# Reshaping a nanobody against a BspA leucine-rich repeat protein

The site on this bacterial BspA family surface protein posed a mixed chemical problem: oily side chains lay beside charged ones and exposed backbone. Covering such a patch displaces water, so buried polar groups generally need new partners.

Target sequence: MFDGARSFNQPLNSWNVSQVTNMSHMFAEAKSFNQPLDSWDTSNVTNMAGMFMEAKSFNQSLDSWNLTIREWKICFGD

Starting nanobody: QVQLQESGGGSVQAGGSLRLSCVASGSISSLNGMDWYRQAPGKQRELVAGINSNGVTRYGDFVKGRFTISRDNAKNTVYLQMDSLKPEDTAVYYCAAWELRRGSSIEDYWGHGTQVTVSS

Here is the predicted structure of the unmutated complex.
Amino acid sequence: MFDGARSFNQPLNSWNVSQVTNMSHMFAEAKSFNQPLDSWDTSNVTNMAGMFMEAKSFNQSLDSWNLTIREWKICFGD
Amino acid sequence: QVQLQESGGGSVQAGGSLRLSCVASGSISSLNGMDWYRQAPGKQRELVAGINSNGVTRYGDFVKGRFTISRDNAKNTVYLQMDSLKPEDTAVYYCAAWELRRGSSIEDYWGHGTQVTVSS
């Protein structure tokens, strides 16, 4: 959704994502994005590959998502 | 290849502090993150802390604010500051590094481990 949106940095925490299953590359190359996402219900997401690829400003905690070690790695490194 | 060398382990009294260091060398430009794990006798290896290339950190639940991971990119080094140490923190602590390969394949590299012993 925000792939390649280099200047985008708007709050998204109020979005209802509880039905989303695929977040692959959602913020890929969103180089200015650094907003909290800790209110998102990611429990139905099955694909987070590359979600934050090259999202160089993003440093918010994802602890509320209860990611496995693998999920945490693939969302940042692809 | 990636080589990881830990240092800073040792023995301390409960309530004490230690600072572990891990220096990465070799083909390190593709690394996506570095972690600390630990393994006590008779227990499974568990995540202590991780830091990725963005600087996002995570901690194992048992840490409860007592440990801090940090990174010095100029030295290709990650640190684990361990404060308020308890006897149950006694373990071998391993530095690990990882990179994401094609097809979401993860390659992990491991250090040799450094012993931390906390006596009561």

All structures and outcomes here were computed, and none was measured. Numbering is sequential along each chain, and residues belong to the nanobody unless assigned to the target.

Initially, CDR2 lay against target W72 and F76, CDR3 followed the target from R70 to D78, and D35 and D108 paired with target K73. This nanobody was the first working design.

## N52T and W98F

This variant was the weaker predicted binder and was set aside. N52 had rested against target W72 and F76, and W98 against target W72 and K73. No reliable pose emerged afterward. The smaller ring may have covered too little, but neither swap was tested alone.

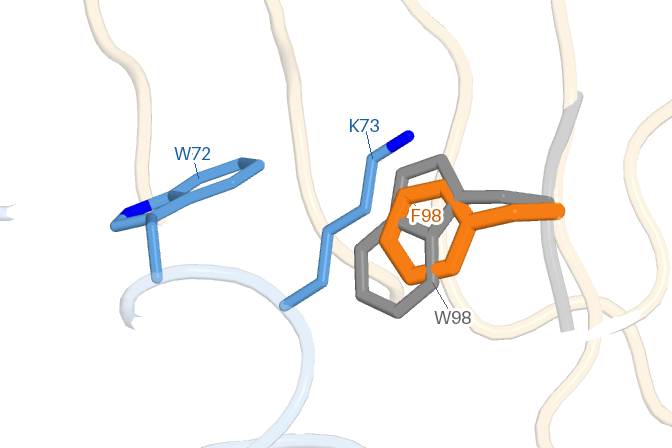
W98F overlaid on the earlier pose, with the old side chain gray, the new one orange, and target W72 and K73 blue. In every panel, a dashed line is a polar contact in that particular model; the description keeps to bonds found in a majority of the models.

## N32T, L100F and D108S

Incorporating these swaps sharply reduced predicted affinity. N32 had lacked a steady contact, while L100 had met target I74, G77 and D78. The variant could not be placed confidently, perhaps because neutral serine could not replace D108's salt bridge to target K73.

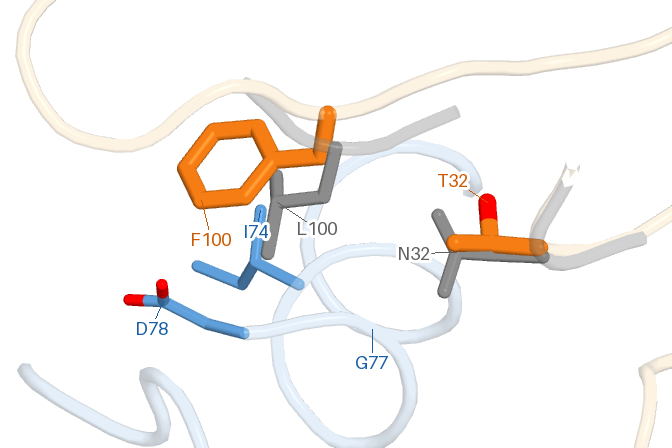
L100F and N32T overlaid on the earlier pose, with target I74, G77 and D78.

## N54S and R58K

Relative to the working design, this CDR2 pair raised predicted affinity and was carried forward. S54 gave up asparagine's hydrogen bonds to the backbone of target A55 and F58. K58 kept arginine's backbone bond to target L67 and contact with W72, and added target I69. Lysine's flexible hydrocarbon stem may have suited that oily surface.

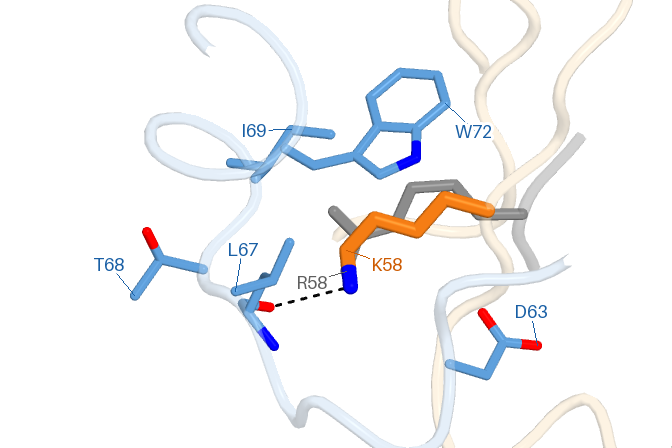
R58K with target L67, I69 and W72.

## N52I, K58G and I106V

With these swaps in place, modelled binding was far worse than for the working design. Glycine removed the side chain reaching target L67, I69 and W72, valine shortened the one lying along target R70, K73 and I74, and N52I altered a neighbor of target F76. The resulting pose was uncertain.

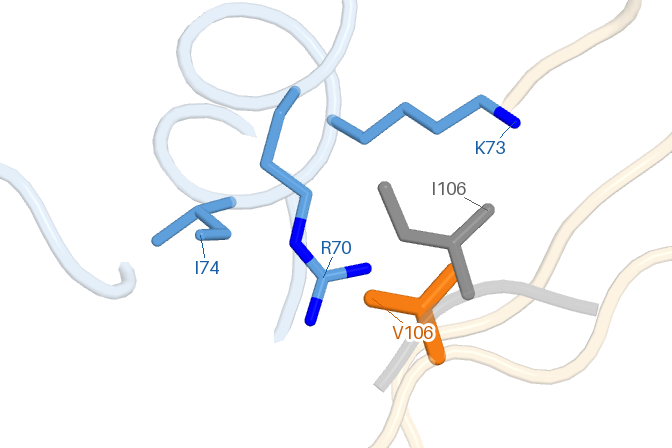
I106V with target R70, K73 and I74.

## N52T and K58R

Built from the working design, this variant was predicted to bind more weakly. Yet T52 added packing against target W72, R58 added a bond to the backbone of target T68, and N32 and S54 also gained hydrogen bonds. The contacts did not explain the decline.

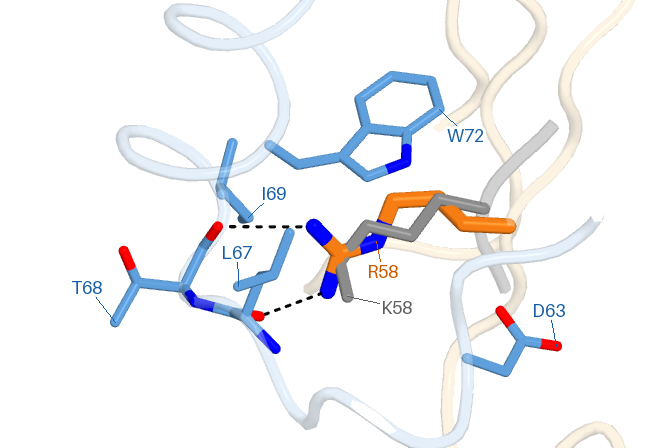
K58R with target L67, T68, I69 and W72.

## R101L and D108E

Incorporating this CDR3 pair boosted predicted affinity, and both swaps were kept. Position 101 had no steady contact before or after, and E108 preserved the salt bridge to target K73. Glutamate's longer reach or the removal of a positive charge may have helped.

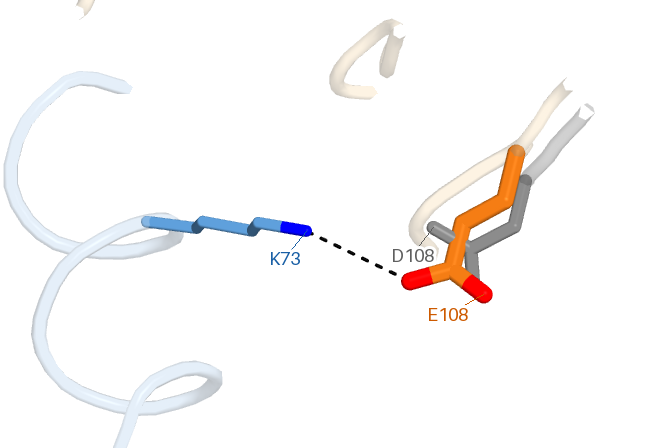
D108E with target K73.

## V56I and L100Y

Against the new working design, these swaps lowered predicted affinity. I56 kept valine's partners, and Y100 added hydrogen bonds to the backbone of target K73, F76 and G77. However, W98 lost target W72 and I106 lost target R70, suggesting that the added bulk unsettled neighboring packing.

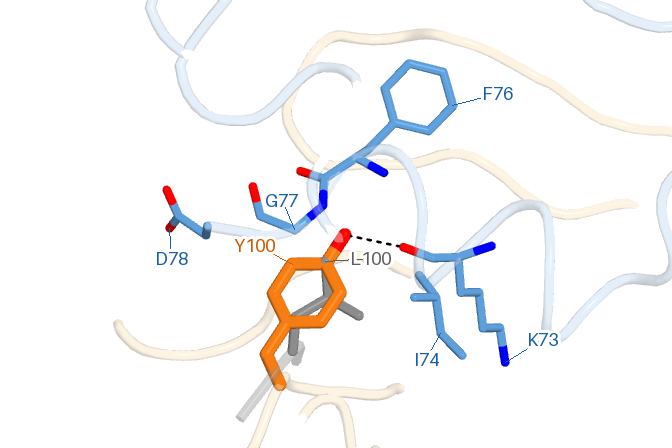
L100Y with target K73, F76, G77 and D78.

## I51N and L100F

With this pair in place, predicted engagement was far worse. I51 had only grazed target W72, while L100 had nestled against target K73, F76 and G77. No dependable pose emerged, though an aromatic ring at 100 may have been hard to accommodate.

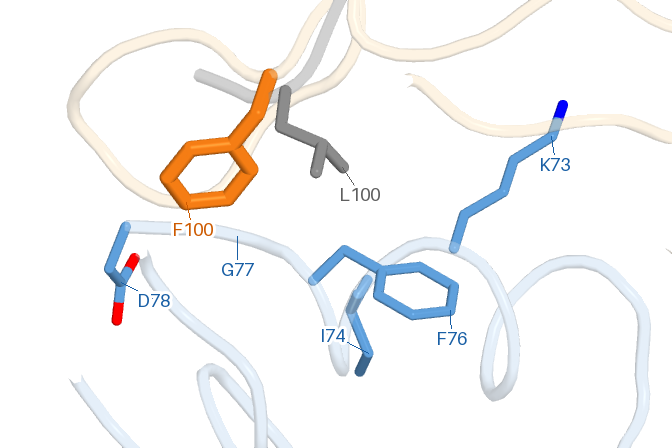
L100F overlaid on the earlier pose, with target K73, F76 and G77.

## I106T and E108D

This variant was a weaker predicted binder than the working design. Small, polar T106 lost isoleucine's packing along target R70, K73 and I74, and D108 lost the salt bridge, leaving both just brushing target K73. Aspartate had formed that bridge earlier, so its reach probably depended on its surroundings.

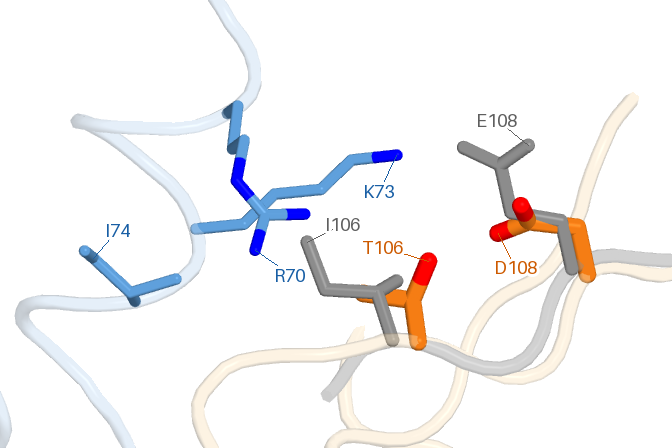
I106T and E108D with target R70, K73 and I74.

## S54N and K58R

Restoring these starting residues reduced predicted affinity. N54 regained its bonds to the backbone of target A55 and F58, and R58 added one to target T68. But R58 lost target I69 and V56 lost target F58, hinting that packing outweighed extra hydrogen bonds here.

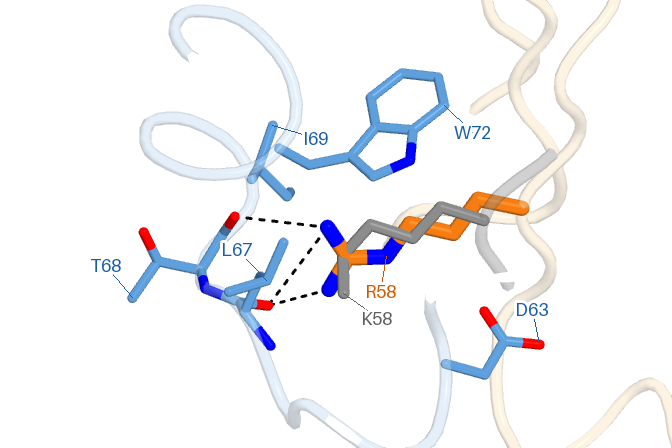
K58R with target L67, T68, I69 and W72.

## D35N and W98F

Relative to the working design, these swaps greatly lowered predicted affinity. Asparagine removed the charge that D35 had offered target K73, while phenylalanine shrank the ring covering target W72 and K73. The pose was unresolved, plausibly because both swaps disturbed that lysine's surroundings.

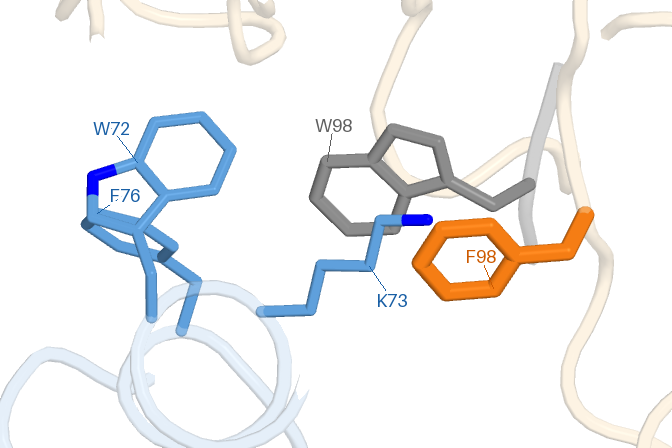
W98F overlaid on the earlier pose, with target W72, K73 and F76.

## K58A and G103S

With these swaps, the target was engaged far worse in the prediction. No trustworthy pose remained. G103 had made no steady contact, so the likelier cause was alanine's inability to reach target L67, I69 and W72 as K58 had.

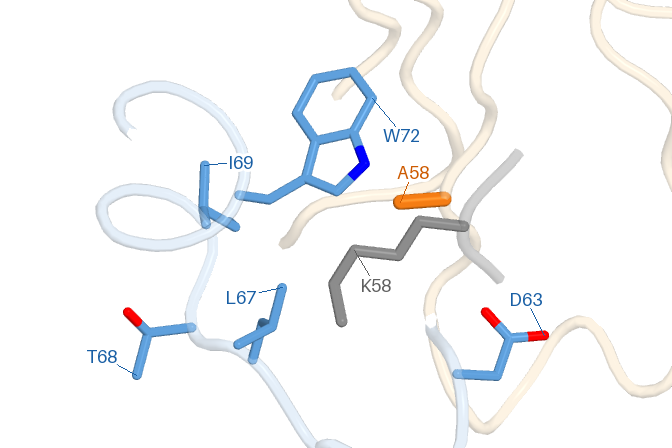
K58A with target L67, I69 and W72.

## S54N, K58G and I106V

This variant was a much weaker predicted binder, with no settled pose. S54 had only skimmed the target, whereas K58 and I106 had lain against its helical residues. As in the earlier variant with K58G and I106V, trimming those side chains probably removed important support.

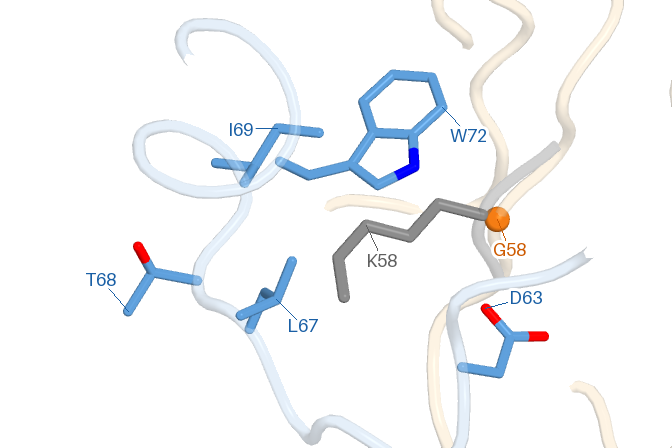
K58G overlaid on the earlier pose, with target L67, I69 and W72.

## G50E, Y59F and S104T

Incorporating these swaps reduced predicted affinity and changed the pose. Position 50 traded a faint contact with target W72 for one with T68, and position 59 lost its light touch on target D63. S104's backbone had bonded to target R70, but T104 lay against target F52 and F76. Glutamate may not have fitted where glycine had.

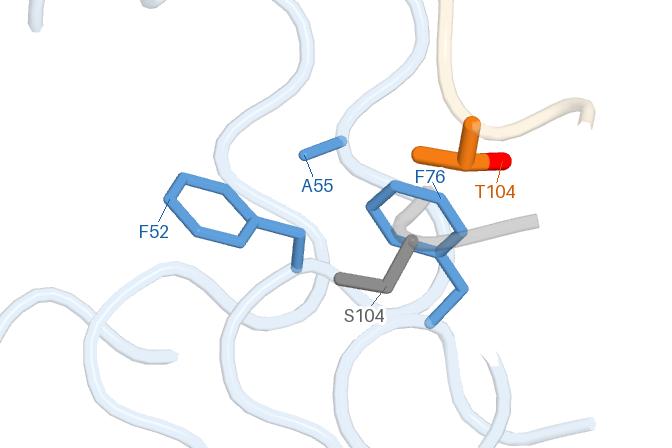
S104T with target F52, A55 and F76, the old binder overlaid on the new pose.

## V56T, L100V and I106P

Compared with the working design, these swaps lowered predicted affinity. The nanobody shifted: position 56 left target F58, N59, W72 and F76 for N66, while V100 and P106 both met target W72. Added polarity at 56 or proline's constraint on CDR3 could have driven the move.

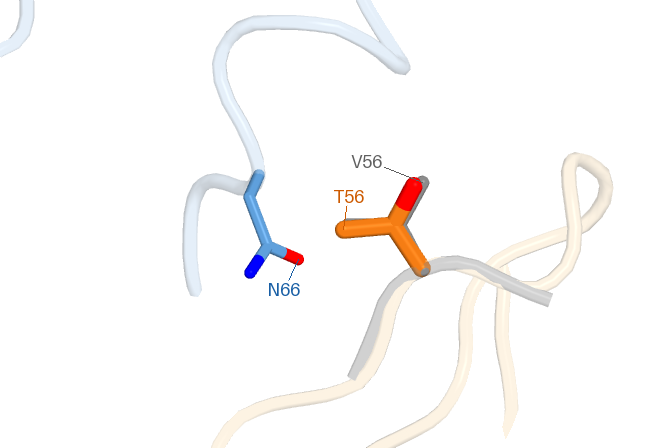
V56T with target N66, the old binder overlaid on the new pose.

## L100Q and S104G

With this pair in place, modelled binding was far worse and the pose unclear. Glutamine put a polar amide where leucine had met target K73, F76 and G77. Glycine may also have loosened the backbone that had bonded to target R70.

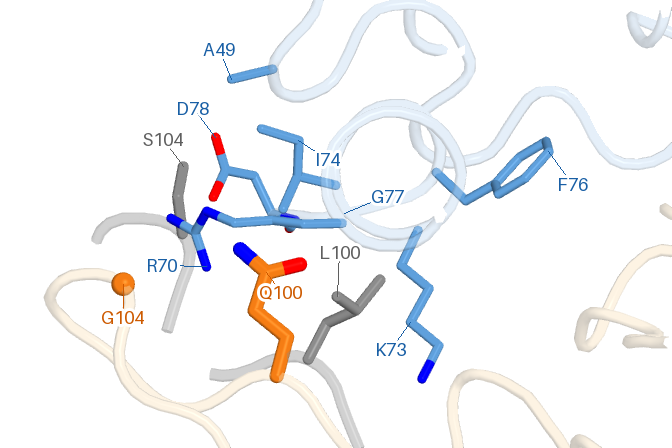
L100Q and S104G overlaid on the earlier pose, with target R70, K73, F76 and G77.

## N52G and S54K

This variant was predicted to bind more weakly than the working design. Glycine gave up N52's contact with target F76, K54 merely grazed target E54, and W98 lost target W72. The new charge apparently did not repay the lost packing.

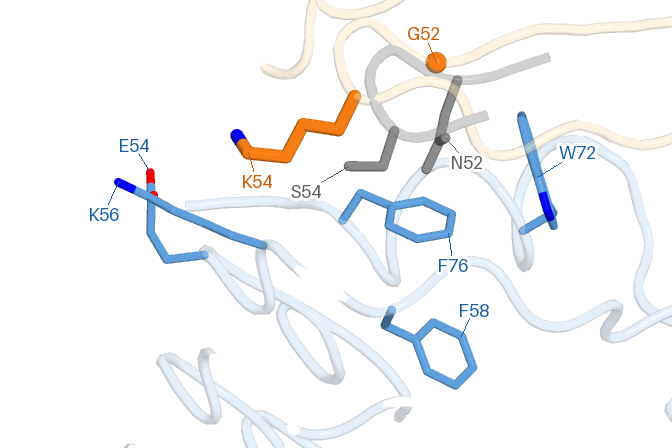
S54K and N52G with target E54, W72 and F76.

## N52T, L100V and G103Q

Incorporating these swaps boosted predicted affinity, and all were kept. T52 covered target W72 as well as F76, V100 settled against target I74, G77 and D78, and Q103 brushed target D78. Elsewhere, N32 bonded to the backbone of target F76, and Y37 to target K73. N52T and L100V had each appeared in weaker variants, so any benefit from their compact shapes may have depended on the accompanying swaps.

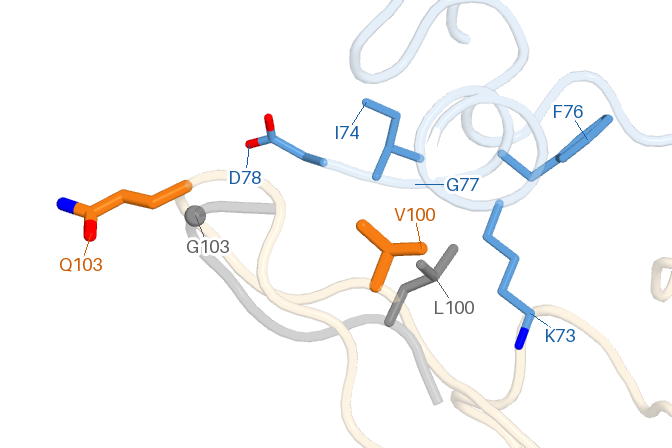
L100V and G103Q with target I74, G77 and D78.

## D35Y and I106K

Against the updated working design, this pair greatly lowered predicted affinity. Y35 replaced the salt bridge to target K73 with a hydrogen bond and packing, and Y37 lost its bond there. K106 put a positive charge beside that same lysine, probably exchanging isoleucine's snug fit for repulsion.

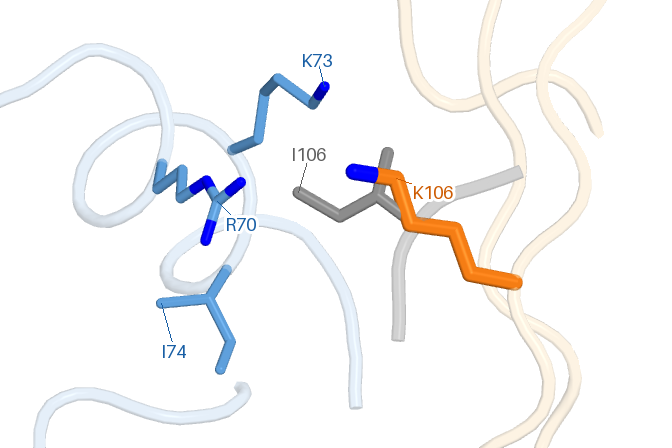
I106K with target R70, K73 and I74.

## The final design

The best design came from the N52T, L100V and G103Q variant, which also carried N54S, R58K, R101L and D108E. It was predicted to bind far better than the start, with a confidently modelled interface.

Final sequence: QVQLQESGGGSVQAGGSLRLSCVASGSISSLNGMDWYRQAPGKQRELVAGITSSGVTKYGDFVKGRFTISRDNAKNTVYLQMDSLKPEDTAVYYCAAWEVLRQSSIEEYWGHGTQVTVSS

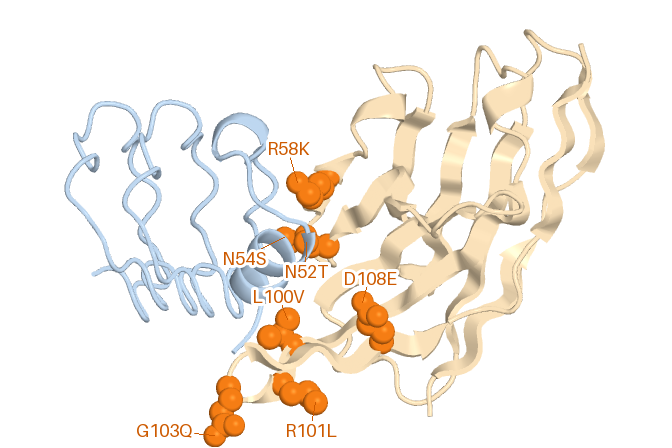
The final complex, with the target pale blue, the binder pale orange and side chains that differ from the start as orange spheres.

## What this target wants

The predictions favored surrounding target K73 with acids at 35 and 108, a hydrogen bond from Y37, and nonpolar cover from W98 and I106. They also favored lysine at 58, alongside serine at 54, to reach the backbone of target L67 while lying across I69 and W72. Compact T52 and V56 covered the target's aromatic rings, a modest aliphatic residue suited position 100, and S104's backbone held target R70.

Variants were predicted to fare worse when they neutralized either acid, placed positive charge near target K73, cut back positions 58, 98 or 106, or put an aromatic ring or glutamine at 100. Because swaps came in groups, these preferences remained inferences, and extra hydrogen bonds did not reliably signal better predicted binding.